# Tuning a nanobody against an Oxalobacteraceae peptidase-domain protein

The starting design is a 126-residue nanobody that rests its CDR2 and CDR3 loops against a helix and neighboring strands of its target, a peptidase S24/S26A/S26B/S26C domain-containing protein from Oxalobacteraceae.

Target sequence: MTRLCEVLGITPRWLLYGEAERTTADLLPGAMPVHVTGPDDDGHIQIPMVTLRLQAGVTGFQTETDRRDGGTFGVRKRVIAQKNLSPDKLVAIPVQGESMEPALYDGDIVVIDTADKRPVDGVVFAVNYEGEAIVKRLSRDAGDWWLTSDNIDQRKYHRKICRGEACIIVGRVVLRETLRV

Starting nanobody: QVQLVESGGGLVQAGGSLRLSCAVSGRTVSDYDMGWFRQAPGKEREFVAGIEALFEYTYVADSAKGRFTISRDNAKNSVYLQMDSLKPEDTALYYCAAGGRDSERDLDPEDEYDYWGQGTQVTVSS

Predicted starting complex, target first:
Amino acid sequence: MTRLCEVLGITPRWLLYGEAERTTADLLPGAMPVHVTGPDDDGHIQIPMVTLRLQAGVTGFQTETDRRDGGTFGVRKRVIAQKNLSPDKLVAIPVQGESMEPALYDGDIVVIDTADKRPVDGVVFAVNYEGEAIVKRLSRDAGDWWLTSDNIDQRKYHRKICRGEACIIVGRVVLRETLRV
Amino acid sequence: QVQLVESGGGLVQAGGSLRLSCAVSGRTVSDYDMGWFRQAPGKEREFVAGIEALFEYTYVADSAKGRFTISRDNAKNSVYLQMDSLKPEDTALYYCAAGGRDSERDLDPEDEYDYWGQGTQVTVSS
Repeated sequence: MTRLCEVLGITPRWLLYGEAERTTADLLPGAMPVHVTGPDDDGHIQIPMVTLRLQAGVTGFQTETDRRDGGTFGVRKRVIAQKNLSPDKLVAIPVQGESMEPALYDGDIVVIDTADKRPVDGVVFAVNYEGEAIVKRLSRDAGDWWLTSDNIDQRKYHRKICRGEACIIVGRVVLRETLRV
Repeated sequence: QVQLVESGGGLVQAGGSLRLSCAVSGRTVSDYDMGWFRQAPGKEREFVAGIEALFEYTYVADSAKGRFTISRDNAKNSVYLQMDSLKPEDTALYYCAAGGRDSERDLDPEDEYDYWGQGTQVTVSS
């Protein structure tokens, strides 16, 4: 973690300012620069694979490059254009656990649009919930936002209220890559 | 075996509105990327709008942006195309189509869709 993330409680600016022209590489030590062309150079844009975590004194989240996977994930340029995404606002994370089956499986890679933080009923978001980065479907019910899991076992994966500083929306999940058929 | 049945077409004056419906039977609508295509006489079939299964992103062809809206109602197992500010050039046979679920799938090529309805006619008078 850089000094911007830990010593002074400095907010990760790219998560809080949609018009900032900073990329995730500017905020993370050792982060790989976003590159217009990928390793194959076959119409892919490489975006950072990151670890999301809450840092004291910030209102969003902080990202760290996941060095174990080479630090980037390729996304087709046509998909980025079709979804009207800004590549410098995209990050990728692995899904952990079974709570979002069958939409998302453990080990799937999801791409998060950190510029799109407005909650939408029925839409999947990455959220910092009580200090943990999780991927859930938001649901509007009885005047509140709820984090819901797609897994049928609702006793194990019960919904959680998303309110206040304990629940900070990181961004909308816009893509996944899965090895399951 | 999934079946798609379109409805809601008809004759409408320019500037008017129509809402097309696509009823899905035999399978759950949210398992599919869903698209609307249209074919005017003497022309090739073209993409109008699509909605992806997984993350519900919608895509509207440039010719229809700002005028047409696609939506999905899982309780009614249906997809809709709301068409506003209709123009004579929107006159066509409109088809509903269903394809696989893949968030990196392009929604506009017709060969991405495995199942097709028989179409509903929309005619816009000048």

Residues are numbered sequentially along each chain, without an antibody scheme. In CDR2, Phe55 nestles among the target's Leu104, Val124, Val173, Val174, Leu175 and Arg176, a largely hydrophobic patch, with the binder's Tyr57 alongside. CDR3 meets a more basic surface, where its Asp106 and Asp108 pair with target arginines.

All structures here are predicted, and the binding outcomes are computed from them, not measured. Each design is built on the best one so far, called the baseline, and compared with it.

## 1. Pro109Glu

With Pro109Glu, predicted binding comes out stronger than for the starting design. The CDR3 proline has no lasting contact with the target, whereas glutamate forms a salt bridge to the target's Arg78. A second look at that arginine shows it already pairs with binder aspartates, yet it apparently welcomes another acid. Glu109 joins the baseline.

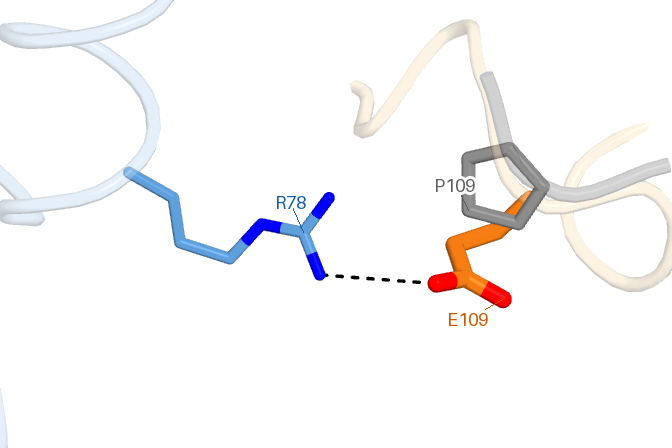
Pro109Glu beside target Arg78, with the old side chain in gray, the new one in orange and the target residue in blue. Throughout, dashed lines are the polar contacts of just the one model drawn; the text counts only contacts that most of the models share.

## 2. Tyr57Leu and Asp108Asn

The predicted effect of Tyr57Leu with Asp108Asn is strongly unfavorable for binding. In the baseline, Tyr57 lies against target Lys83, Arg172 and Val174, while Asp108 pairs with target Arg78 and hydrogen-bonds to Gln82. The variant cannot be placed reliably on the target. Losing the ring, the charge or both could be responsible, and neither mutation is kept.

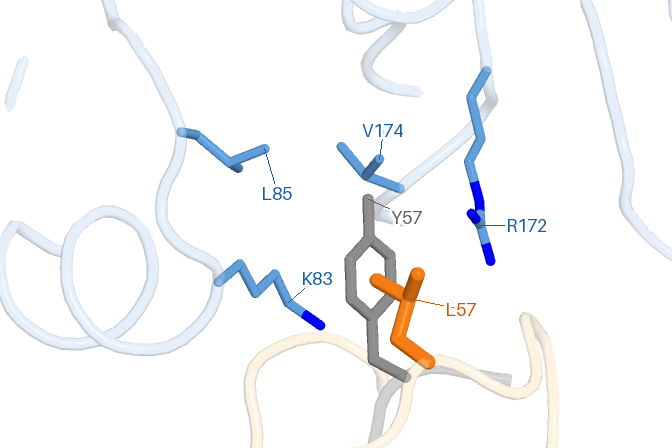
Tyr57Leu with target Lys83, Leu85, Arg172 and Val174.

## 3. Tyr57Phe and Asp106Phe

Next to the baseline, the variant with Tyr57Phe and Asp106Phe is predicted to bind better. Phe57 keeps the tyrosine's contacts, suggesting that the hydroxyl is dispensable. In CDR3, position 106 gives up salt bridges to target Arg76 and Arg78 and instead lays a ring against both arginines and Val79.

Arginine's flat head and long stem can suit an aromatic neighbor, although the gain cannot be assigned to either mutation alone. Both carry forward.

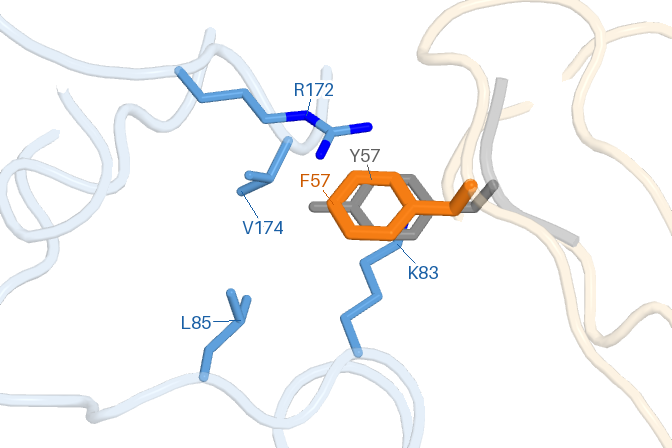
Tyr57Phe with target Lys83, Leu85, Arg172 and Val174.

## 4. Phe55Tyr and Tyr59Asp

From what the model says, Phe55Tyr with Tyr59Asp likely diminishes binding sharply. One CDR2 mutation adds a hydroxyl to the ring in the target's hydrophobic patch, and the other puts a short acid where a ring touched target Gln82. No dependable pose emerges to show which matters more. The baseline stands.

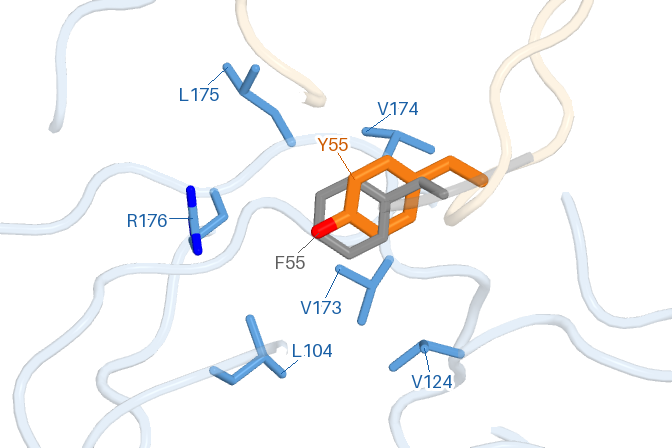
Phe55Tyr among target Leu104, Val124 and Val173 through Arg176.

## 5. Glu56Asp

With Glu56Asp, computed binding comes out stronger than for the baseline. This CDR2 glutamate touches target Val123 and forms a salt bridge with Arg137, while the shorter aspartate only grazes Gly122 and Arg172. Those local contacts do not explain the gain.

The benefit may lie in CDR3, where Ser103, Glu104 and Arg105 gain backbone hydrogen bonds to target Lys83, Arg76 and Gln82, respectively. Asp56 is kept.

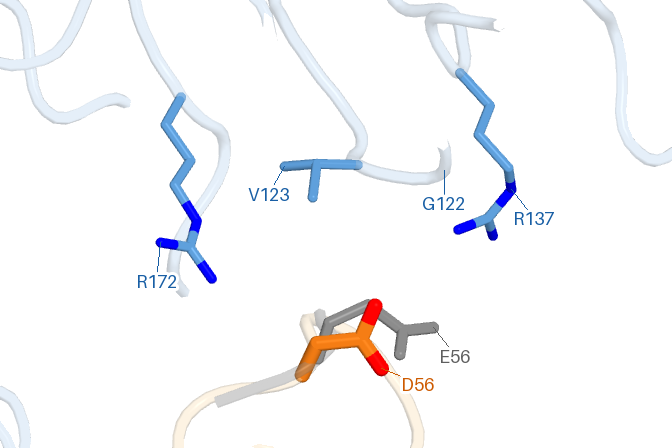
Glu56Asp with target Gly122, Val123, Arg137 and Arg172.

## 6. Ser103Phe

Ser103Phe has an unfavorable predicted effect on binding. The CDR3 serine touches target Leu175, hydrogen-bonds to the backbone of Arg176 and uses its own backbone to bond with Lys83. Phenylalanine trades those bonds for contact with target Phe73, Leu175, Arg176 and Glu177.

Some hydrogen bonds appear elsewhere, but the binder's Arg105 and Leu107 lose theirs to target Gln82. The bulky ring seems to reseat the loop, and serine stays.

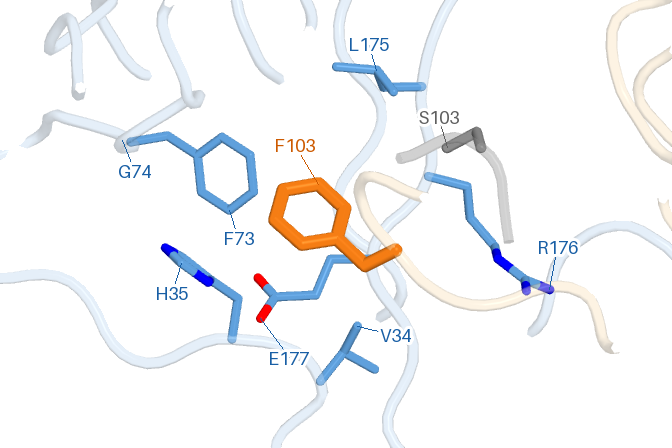
Ser103Phe, with the old binder laid onto the new pose, near target Phe73, Leu175, Arg176 and Glu177.

## 7. Arg105Thr and Leu107Ser

Compared with the baseline, the variant carrying Arg105Thr and Leu107Ser is expected to bind worse. Both original CDR3 residues bond through their backbones to target Gln82. Thr105 instead touches target Arg78 and Val79, and Ser107 finds no consistent partner. The binder's Phe106 picks up a bond to Gln82, but its Ser103 loses its hold, suggesting a wider disturbance of the loop. The pair is dropped.

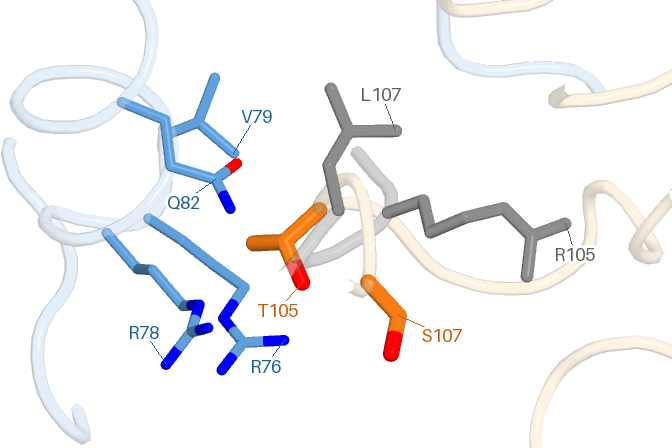
Arg105Thr and Leu107Ser with target Arg76, Arg78, Val79 and Gln82.

## 8. Phe55Val

According to the model, Phe55Val likely weakens binding severely. The baseline's ring spans target Val124 and the strand from Val173 to Arg176. With valine, the prediction settles on no trustworthy arrangement. Valine is hydrophobic too, but probably too short to cover this surface, so Phe55 remains.

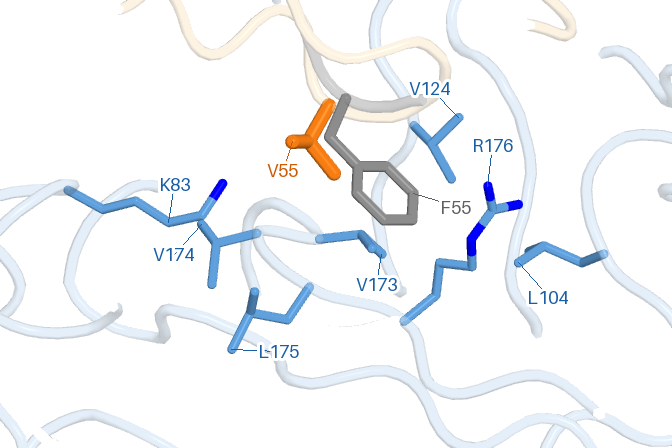
Phe55Val with target Lys83, Leu104, Val124 and Val173 through Arg176.

## 9. Phe55Tyr and Asp56Ser

With Phe55Tyr and Asp56Ser, predicted binding comes out far weaker than for the baseline. The complex is too uncertain to read new contacts from. Because Asp56 only brushes the target while Phe55 is extensively engaged, suspicion falls on the tyrosine, though this pair cannot establish that. Both are discarded.

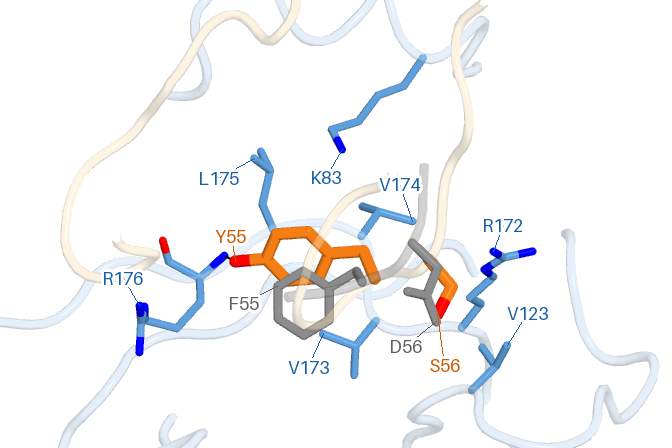
Phe55Tyr and Asp56Ser with target Lys83, Val123 and Arg172 through Arg176.

## 10. Phe55Ile

For Phe55Ile, the computed effect on binding is highly unfavorable. Isoleucine offers the target's valines and leucines more hydrocarbon than valine does, yet it also leaves the nanobody without a credible placement. A branched side chain apparently cannot match the ring's reach and flat face. The baseline is unchanged.

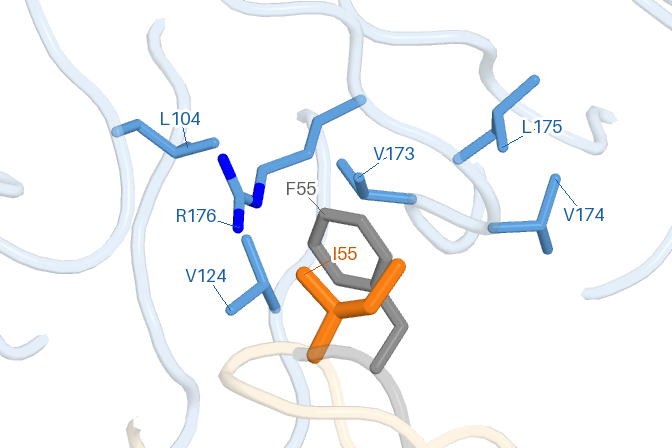
Phe55Ile among target Leu104, Val124 and Val173 through Arg176.

## 11. Phe55Tyr and Glu104Tyr

Next to the baseline, the variant with Phe55Tyr and Glu104Tyr is predicted to bind far worse. Besides altering the CDR2 ring, it removes a CDR3 acid that forms a salt bridge with target Arg76 but also sits near the negatively charged Glu177. No reliable pose is available to separate the two effects, and neither mutation carries forward.

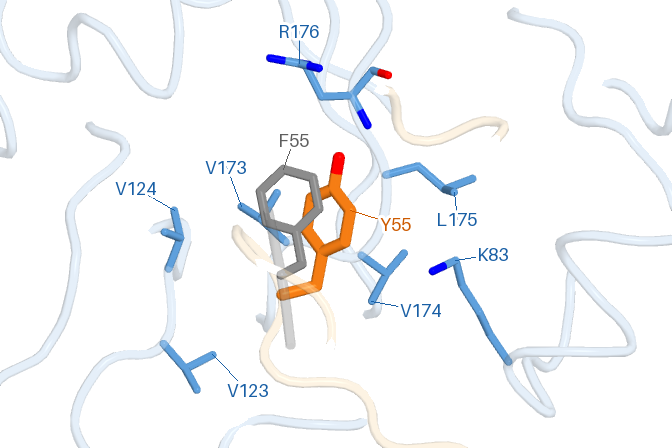
Phe55Tyr with target Lys83, Val123, Val124 and Val173 through Arg176.

## 12. Glu104Tyr

The model suggests that Glu104Tyr alone likely diminishes binding. Tyrosine leaves target Arg76 and leans on Phe73, Leu175, Arg176 and Glu177, while the binder's Arg105 loses its bond to target Gln82. Phe103 reaches the same surface in design 6, and in both cases the new contact seems not to repay the polar interactions lost. Glu104 stays.

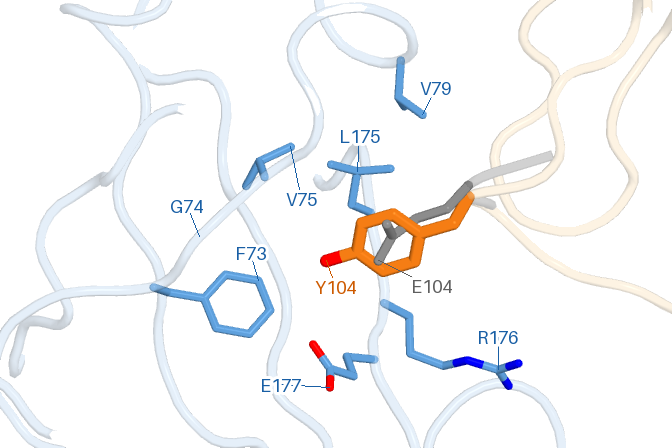
Glu104Tyr near target Phe73, Val79, Leu175, Arg176 and Glu177.

## 13. Glu104Asp

With Glu104Asp, modelled binding comes out weaker than for the baseline. Aspartate keeps both the salt bridge and the backbone bond to target Arg76 and no longer crowds Glu177, so its own contacts do not account for the decline. As with tyrosine here, however, the binder's Arg105 and Leu107 loosen their hold on target Gln82, which may be the shared cost. The mutation is set aside.

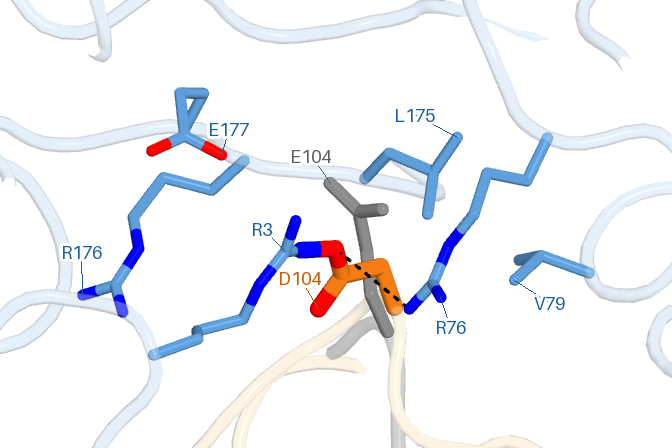
Glu104Asp near target Arg76, Val79, Leu175, Arg176 and Glu177.

## 14. Phe55Tyr

On its own, Phe55Tyr has a strongly unfavorable predicted effect on binding. One added hydroxyl is enough to leave the complex without a convincing pose, plausibly because the target's hydrophobic patch offers it neither room nor a hydrogen-bond partner. This could account for designs 4, 9 and 11, though it does not show that their other mutations are harmless. Phenylalanine is retained.

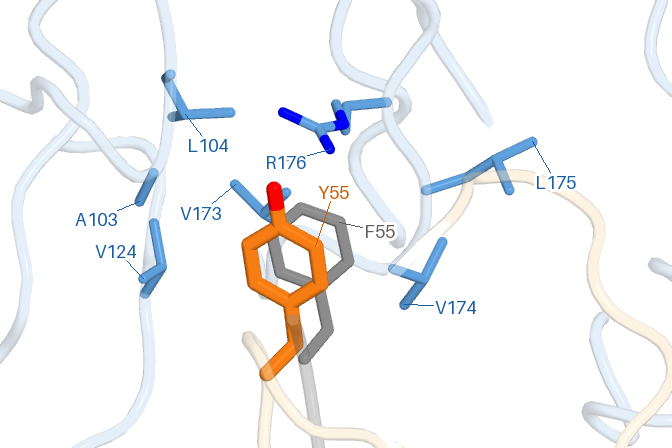
Phe55Tyr with target Ala103, Leu104, Val124 and Val173 through Arg176.

## 15. Ser103Gly

Set against the baseline, the Ser103Gly variant is expected to bind much worse. Glycine keeps none of serine's contacts with target Lys83, Leu175 and Arg176, and farther along CDR3, Arg105 and Leu107 let go of target Gln82. Removing the hydroxyl and adding flexibility probably costs the loop an anchor. Ser103 remains in the baseline.

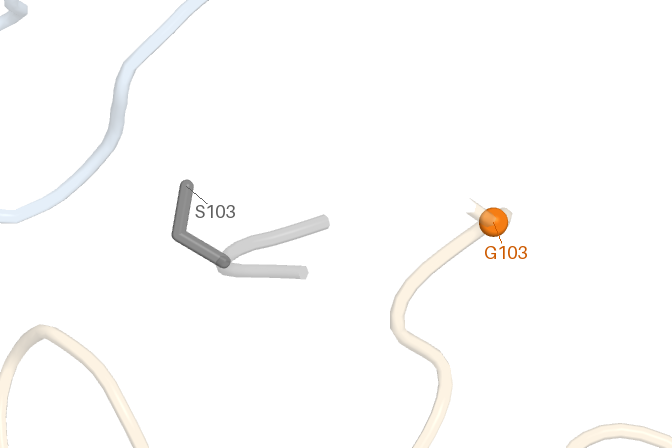
Ser103Gly, with the old binder laid onto the new pose and no target residue near enough to draw.

## 16. Leu107Tyr

From what the model says, Leu107Tyr likely enhances binding. Like leucine, tyrosine rests against target Gln82 and bonds to it through the backbone. The new contacts appear over in CDR2: Phe55 regains target Leu104, Asp56 forms a salt bridge with target Arg137, and Tyr59 meets target Lys83. The larger side chain may help seat the whole nanobody, and Tyr107 enters the baseline.

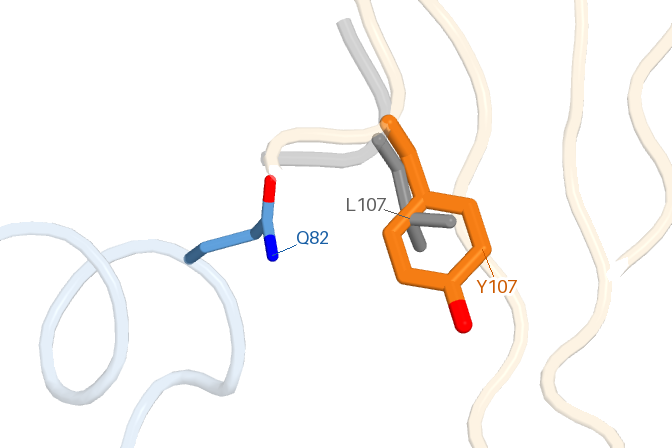
Leu107Tyr beside target Gln82.

## 17. Arg105Gln

With Arg105Gln, predicted binding comes out weaker than for the new baseline. Glutamine keeps the backbone bond to target Gln82, adds a hydrogen bond to Arg76 and touches Val79. Elsewhere, though, the binder's Phe55, Asp56 and Ser103 lose their respective links to target Leu104, Arg137 and Lys83. These losses seem to outweigh the local gains, so arginine stays.

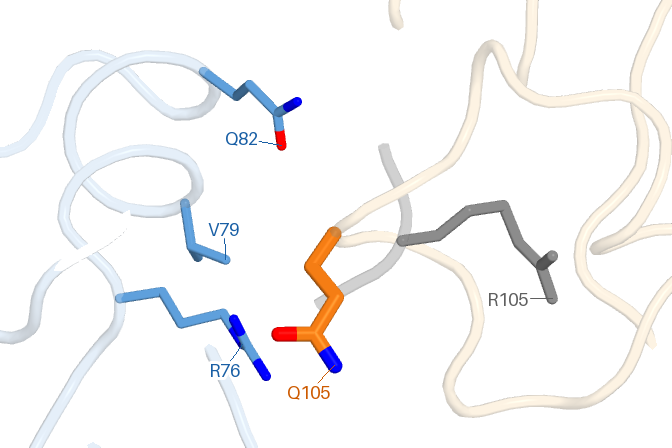
Arg105Gln with target Arg76, Val79 and Gln82.

## 18. Phe106Pro

The computed effect of Phe106Pro is very unfavorable for binding. Where phenylalanine covers target Arg76, Arg78 and Val79, proline reaches only Arg78. The binder's Ser103 and Glu104 also lose backbone bonds to the target, suggesting that proline's constrained geometry distorts CDR3 as well as shrinking its footprint. It is not kept.

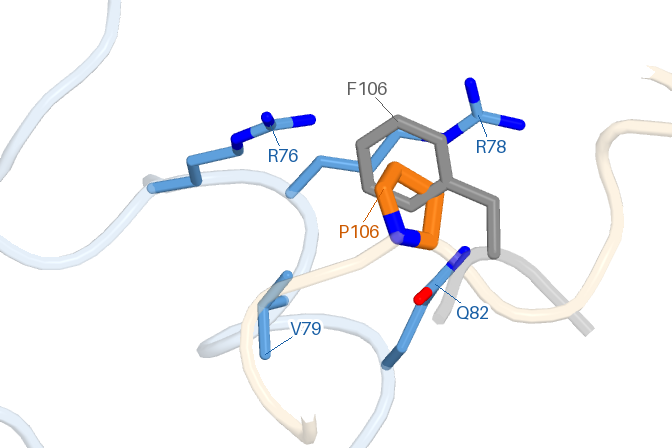
Phe106Pro with target Arg76, Arg78, Val79 and Gln82.

## The resulting nanobody

Design 16 is the best overall, combining Glu56Asp, Tyr57Phe, Asp106Phe, Leu107Tyr and Pro109Glu. It is predicted to bind far better than the starting design, and its interface is modelled with confidence.

Final sequence: QVQLVESGGGLVQAGGSLRLSCAVSGRTVSDYDMGWFRQAPGKEREFVAGIEALFDFTYVADSAKGRFTISRDNAKNSVYLQMDSLKPEDTALYYCAAGGRDSERFYDEEDEYDYWGQGTQVTVSS

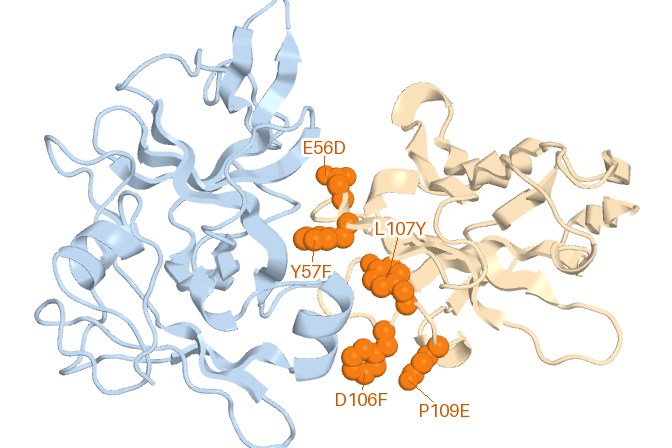
The whole final complex, with the target in pale blue, the binder in pale orange and side chains that differ from the start as orange spheres.

## What this target wants from a binder

In CDR2, the predictions favor phenylalanine at position 55, set into the target's hydrophobic patch around Val124 and Val173 through Leu175. Valine, isoleucine and even tyrosine are all to be avoided there. Beside it, they prefer aspartate to glutamate at 56 and appear to favor an aromatic ring at 57, although that position only changes in paired mutations.

In CDR3, they favor a small hydrogen-bonding serine at 103 over glycine or phenylalanine, glutamate at 104 over aspartate or tyrosine, and arginine at 105 over glutamine. Along the target's helix, the best modelled arrangement has Phe106 across target Arg76, Arg78 and Val79, Tyr107 against target Gln82, and acids at 108 and 109 facing target Arg78.

The predictions disfavor proline at binder position 106 and rings at 103 or 104 that reach toward target Phe73. More broadly, they tend to reward keeping CDR3's backbone bonded to target Arg76, Gln82 and Lys83, so a new side-chain contact is best judged by what happens to the rest of the interface.